Researcher: Which surface of the target does this minibinder cover?

Modeller: Mainly a helical patch and neighbouring loops on a Deinococcus helix-hairpin-helix domain-containing protein. All structures and binding effects here are computed, not measured.

Researcher: The target sequence is: MTTRILLALSAALLLAGPAQAQTIVCKAPININTATAAQLKAIGLGPKLIDEVHEYRPFKNAAHVKKEMGKYMKAASLTKFLTCIKFK

The starting binder is: SLSSEELQDLIYEALSKIAEKDGVEISKELAEELYEIRKKNIGNEAPEKIAERLEEKGVKLSEEGFVDFIVVLIDAVQDPEALIEWLKEQ

Co-folded model of the target and the binder:
């Protein structure tokens, strides 16, 4: 709460959810639509991206994931994330 | 449902449209190779292997173009109808 207030006050003009450098570690594909927050964290998603997954699930396909989440991830992280998920 | 040949044609068409935006051209054979790499490399290593093959063929994509290649190749495996929908919007 306080952290979000500080970000709003100090960077209101920059609040488009800046792309984050995520280190994606994929040991096995995870179901993006049923994965727990712990599973999402384990592959390298931070709290903001986990919130986005919860907000937009169910995802039908990779195009949908890119559309809703792509602006929050650098391209290299996004491609690794996309190849680590399944939908059913 | 799509035949293997129909799916290969859709993949080639989709990847070609993405490549065209980056000013490059790909062959149908390369599109088929990339699809096979995706099918065989479930998980973390597929993006690296796809990028390696593109480099070997001299195909230079923008970051956005490469992401779009990955999206097409994933959905070709798991939701081919998404390619049809994507192409209708182009």
């Amino acid at each position: 709460m306080t952290t979000r207030i500080l970000l709003a006050l100090s960077a209101a003009l920059l609040l488009a959810g800046p792309a984050q450098a995520q280190t994606i570690v994929c040991k096995a594909p995870i179901n993006i639509n049923t994965a727990t927050a712990a599973q999402l964290k384990a592959i390298g998603l931070g709290p903001k991206l986990i919130d986005e997954v919860h907000e937009y699930r169910p995802f039908k396909n990779a195009a949908h994931v890119k559309k809703e989440m792509g602006k929050y991830m650098k391209a290299a992280s996004l491609t690794k994330f996309l190849t680590c998920i399944k939908f059913k | 449902s799509l035949s293997s040949e129909e799916l290969q044609d859709l993949i080639y068409e989709a990847l070609s449209k993405i490549a065209e935006k980056d000013g490059v051209e790909i062959s149908k054979e390369l599109a088929e190779e990339l699809y096979e790499i995706r099918k065989k490399n479930i998980g973390n290593e597929a993006p690296e292997k796809i990028a390696e093959r593109l480099e070997e063929k001299g195909v230079k994509l923008s970051e956005e173009g490469f992401v779009d290649f990955i999206v097409v190749l994933i959905d070709a495996v798991q939701d081919p109808e998404a390619l049809i929908e994507w192409l209708k919007e182009q």

What does Ile70Tyr+Val71Leu+Gln78Glu do to the binder?

Modeller: In its fourth helix, Ile70 touches target Thr79 and Leu82, Val71 touches target Ala62, Ala63 and Lys66, and Gln78 meets target Phe87. The predicted effect is strongly negative. Tyr70 hydrogen-bonds to target Thr83, but binder Gly43 loses its bonds there and Glu78 disengages. The larger side chains may crowd the interface.

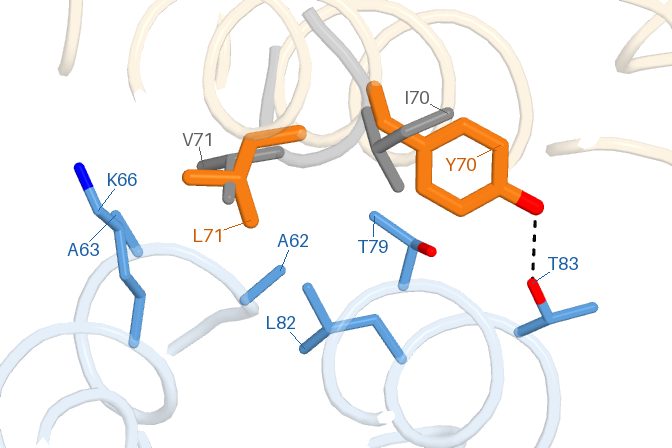
Val71Leu and Ile70Tyr near target Ala62, Leu82 and Thr83, with old side chains gray, new ones orange and target residues blue. In every panel, a dashed line is a polar contact in that particular model; the discussion ignores those that don't recur across predictions.

Researcher: And Pro47Leu?

Modeller: Pro47, in the third helix, rests on target Thr79 and Thr83. The predicted effect is positive, and this mutant becomes the parent sequence. Leucine also reaches target Lys80, and that packing probably outweighs the lost salt bridge between binder Glu48 and this lysine.

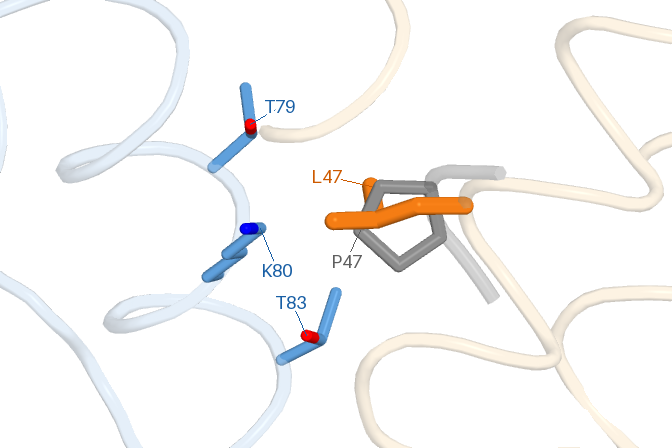
Pro47Leu beside target Thr79, Lys80 and Thr83.

Researcher: What about Ile42Pro?

Modeller: This loop isoleucine lies against target Pro29. The predicted effect is neutral, so the parent sequence stays. Proline keeps that contact, while binder Asn44 trades target Lys80 for Val25 and the Cys26 backbone, perhaps an even exchange.

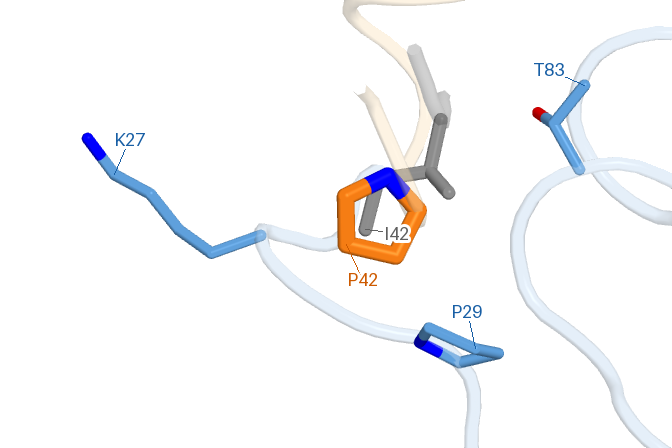
Ile42Pro beside target Lys27, Pro29 and Thr83.

Researcher: Ile74Val+Asp75Asn+Glu85Asp?

Modeller: Ile74 contacts target Ala62, Leu82 and Thr83. Asp75 touches target Asn61 and hydrogen-bonds to the Ala62 and Ala63 backbone, while Glu85 has no stable partner. The prediction is negative. Val74 keeps its neighbours, but Asn75 loses target Asn61 and Ala63, a plausible cause.

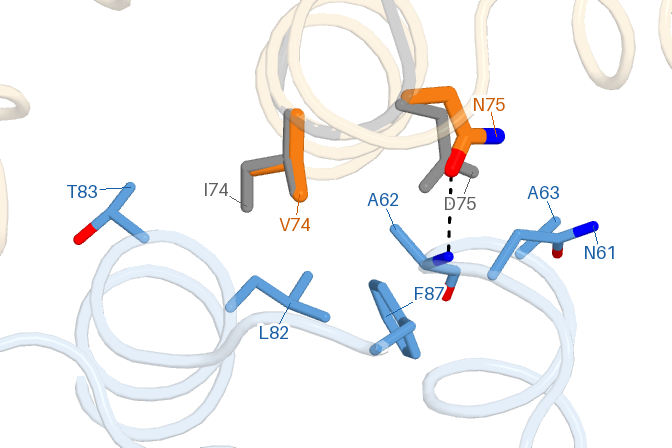
Ile74Val and Asp75Asn near target Asn61, Ala62 and Leu82, with the old binder overlaid on the new pose.

Researcher: How does Glu64Phe+Ile74Leu+Asp75Gln fare?

Modeller: Glu64 only grazes target Lys66, while Ile74 and Asp75 both meet target Ala62. A large negative effect is predicted. Phe64 finds no partner, Gln75 loses the bond to target Ala62, and binder Asp79 leaves target Asn61. Glutamine may fit this polar cluster poorly.

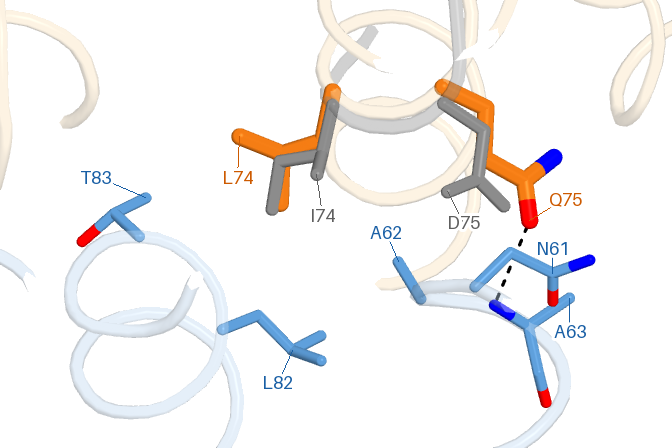
Ile74Leu and Asp75Gln near target Asn61, Ala62 and Ala63.

Researcher: And Glu64Phe+Ile70Met+Ile74Leu?

Modeller: Glu64 is peripheral, Ile70 now touches target Thr79, and Ile74 spans target Ala62, Leu82 and Thr83. The predicted effect is negative. Met70 holds its contact, while Leu74 exchanges target Thr83 for Ile85 and Phe87. Altered packing or an unpartnered Phe64 could be responsible.

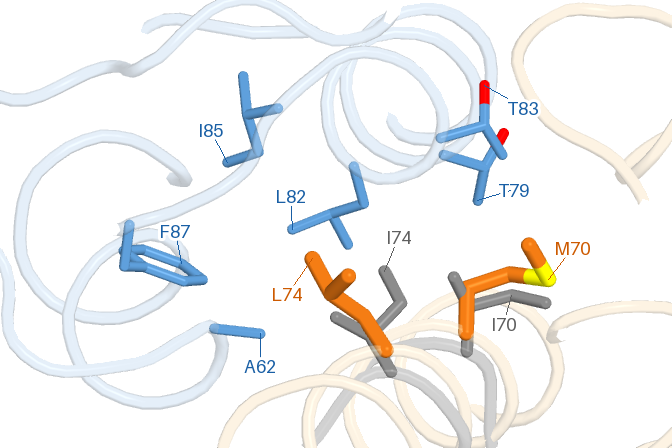
Ile74Leu and Ile70Met near target Thr79, Ile85 and Phe87.

Researcher: Phe66Met+Val71Ala+Asp75Glu?

Modeller: Phe66 leans on target Thr79, and Val71 and Asp75 engage target Ala62 and Ala63. The prediction is strongly negative. Met66 and Ala71 hardly reach the target, Glu75 loses the bond to target Ala63, and binder Asp79 releases target Asn61. Both packing and polar fit probably suffer.

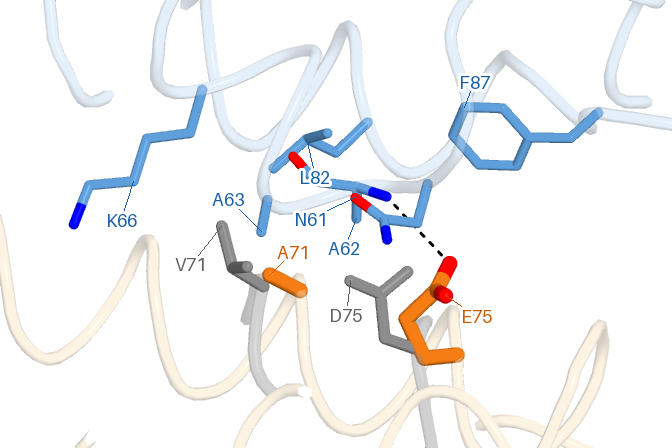
Asp75Glu and Val71Ala near target Asn61, Ala62 and Ala63.

Researcher: What happens with Asp68Ser?

Modeller: Asp68 forms a salt bridge with target Lys66. Predicted binding is essentially unchanged, and the substitution is not kept. Serine only brushes the lysine, suggesting the bridge adds little, as is common when water competes for the charges.

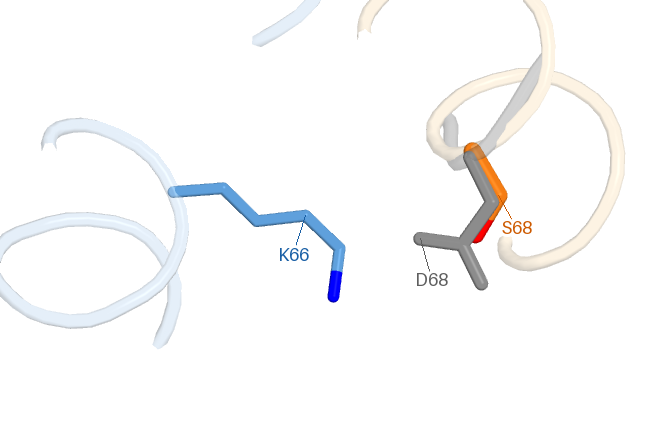
Asp68Ser beside target Lys66.

Researcher: And Asp75Asn alone?

Modeller: Asp75 bonds to the backbone of target Ala62 and Ala63, where a helix begins. The predicted effect is strongly negative. Asparagine keeps only faint contact. A carboxylate probably suits the free backbone NH groups at a helix start better than a neutral amide. The contacts don't establish why the earlier mutant containing Asp75Asn suffers less.

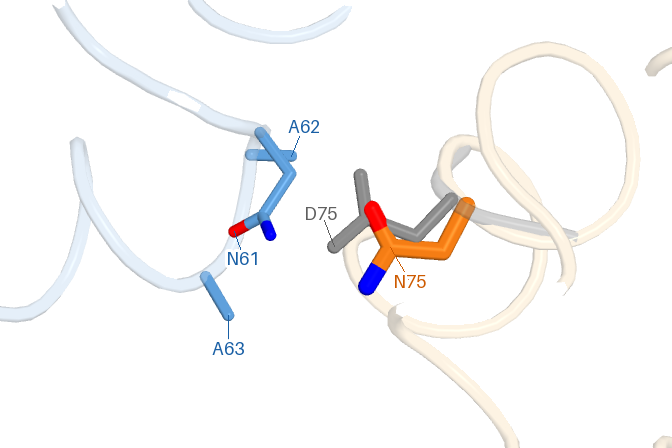
Asp75Asn beside target Asn61, Ala62 and Ala63.

Researcher: Arg38Gln+Ile42Pro+Phe66Leu?

Modeller: Arg38, in the second helix, has no stable partner, Ile42 touches target Pro29, and Phe66 touches target Thr79. The prediction is positive, making this the parent sequence. The new side chains make only light contact, while binder Asn44 gains target Val25 and hydrogen bonds to the Cys26 backbone. Ile42Pro alone gives those gains without benefit, so the contacts leave the improvement unexplained.

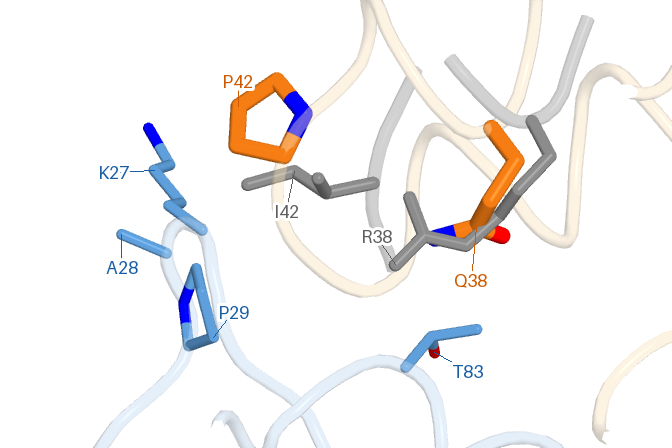
Ile42Pro and Arg38Gln near target Lys27, Ala28, Pro29 and Thr83.

Researcher: What about Leu47Ala+Val67Asn+Ala82His?

Modeller: Leu47 covers target Thr79 and Lys80, Val67 nestles among target Lys66, Ala75, Leu78 and Thr79, and Ala82 meets target Asn61. This mutant has a large negative predicted effect. Ala47 scarcely reaches the target, Asn67 hydrogen-bonds to target Lys66 and Thr79, and His82 adds target Ala63. The new contacts apparently cannot replace the lost nonpolar packing.

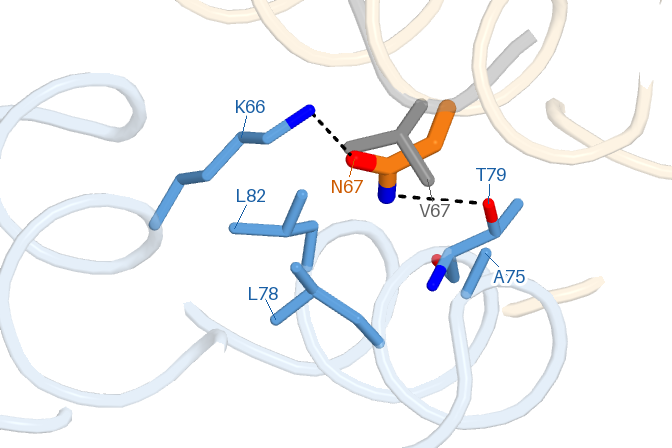
Val67Asn among target Lys66, Ala75, Leu78 and Thr79.

Researcher: Pro42Tyr+Glu63Met+Asp79Ala?

Modeller: Pro42 skims target Lys27 to Pro29, Glu63 grazes target Ala75, and Asp79 hydrogen-bonds to target Asn61. The predicted effect is strongly negative. Tyr42 and Met63 pack more closely, but Ala79 cannot make that bond, and binder Asn44 loses target Val25 and Cys26. Those losses may dominate.

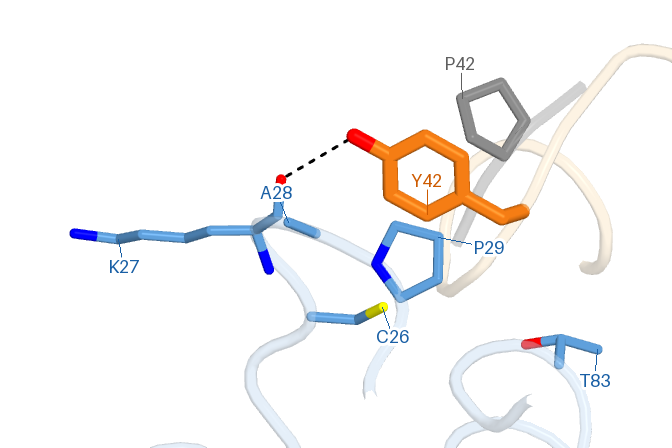
Pro42Tyr beside target Cys26, Lys27, Ala28 and Pro29.

Researcher: How about Leu66Phe+Val71Gly+Asp75Asn?

Modeller: Leu66 lightly touches target Thr79, while Val71 and Asp75 cover target Ala62 and Ala63. The prediction is sharply negative. Phe66 regains its packing, but Gly71 has no side chain to pack and Asn75 bonds only to target Ala62. Either loss could contribute.

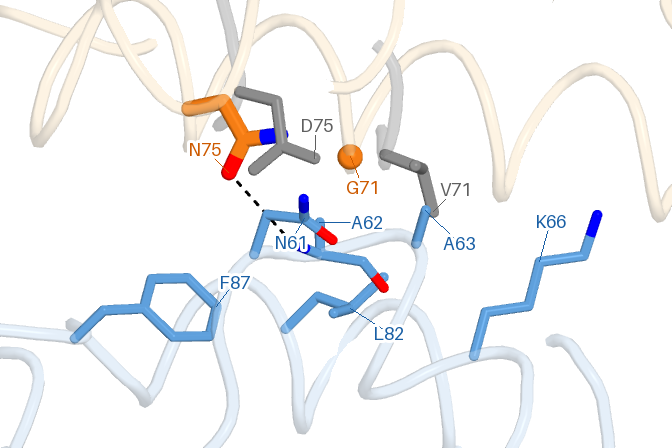
Asp75Asn and Val71Gly near target Ala62, Ala63 and Lys66.

Researcher: Asn44Val+Val71Pro+Ala82Leu?

Modeller: Asn44 hydrogen-bonds to target Cys26, Lys80 and Thr83, Val71 sits on target Ala62, Ala63 and Lys66, and Ala82 meets target Asn61. A strongly negative effect is predicted. The binder shifts, its new Leu82 reaches target Phe87, and Val44 merely touches target Lys80. Valine lacks asparagine's polar side chain, and proline may distort the fourth helix.

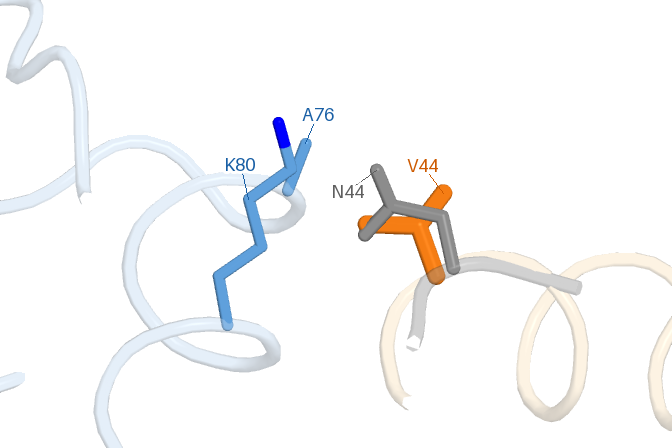
Asn44Val near target Ala76 and Lys80, with the old binder overlaid on the new pose.

Researcher: And Leu47Phe+Ile70Val+Ile74Asp?

Modeller: Leu47 and Ile70 both touch target Thr79, and Ile74 contacts target Ala62, Leu82 and Thr83. Here the predicted effect is negative. Phe47 and Val70 retain their partners, but Asp74 keeps only target Ala62. A charge probably suits this largely nonpolar spot poorly.

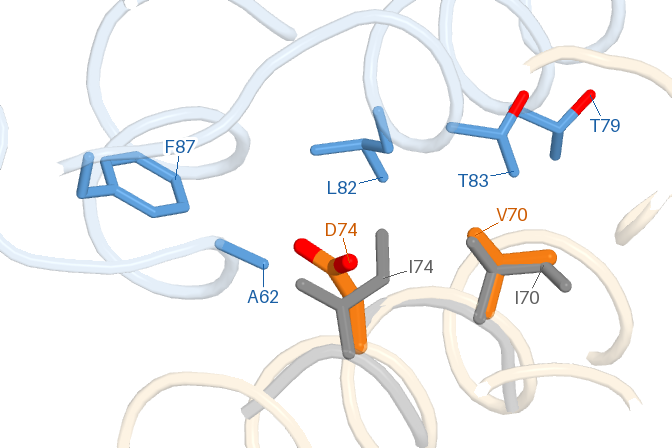
Ile74Asp and Ile70Val near target Ala62, Thr79 and Leu82.

Researcher: What does Glu63Met do alone?

Modeller: Glu63 has only marginal contact with target Ala75. The prediction is neutral, and the parent sequence stands. Methionine settles against target Ala75 and Ala76, so extra packing at this edge seems to add little.

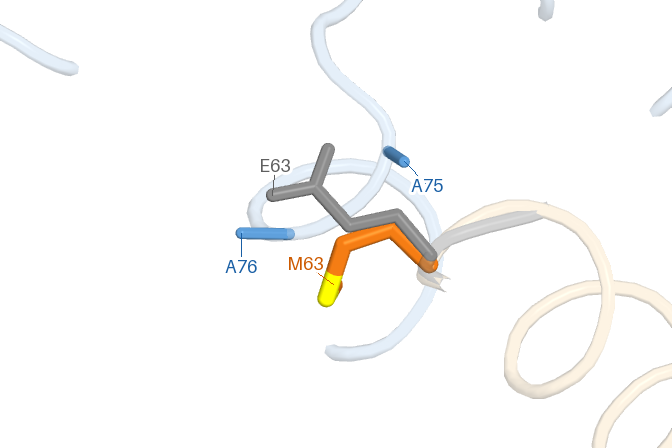
Glu63Met beside target Ala75 and Ala76.

Researcher: Which design comes out best?

Modeller: The one carrying Arg38Gln+Ile42Pro+Pro47Leu+Phe66Leu, whose predicted effect against the start is strongly positive: SLSSEELQDLIYEALSKIAEKDGVEISKELAEELYEIQKKNPGNEALEKIAERLEEKGVKLSEEGLVDFIVVLIDAVQDPEALIEWLKEQ

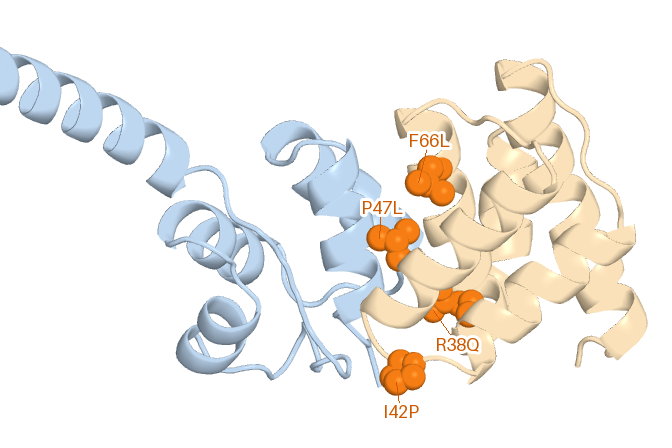
The final complex, with the target pale blue, the binder pale orange and the substituted side chains as orange spheres.

Researcher: So what does this target want from a binder?

Modeller: The predictions favor aspartate at binder position 75, facing the backbone of target Ala62 and Ala63, and leucine at 47, against target Thr79 and Lys80. Single substitutions support both.

Less directly, combined substitutions favor branched nonpolar side chains at binder Val67, Ile70, Val71 and Ile74, covering the target helices. Hydrogen bonds flank this core, from binder Asn44 to target Cys26 and from binder Asp79 to target Asn61. Binder positions 63 and 68 appear more tolerant.

The predictions argue against neutralizing or lengthening Asp75, removing the flanking hydrogen bonds, or putting polar, tiny, bulky or helix-breaking residues into the core.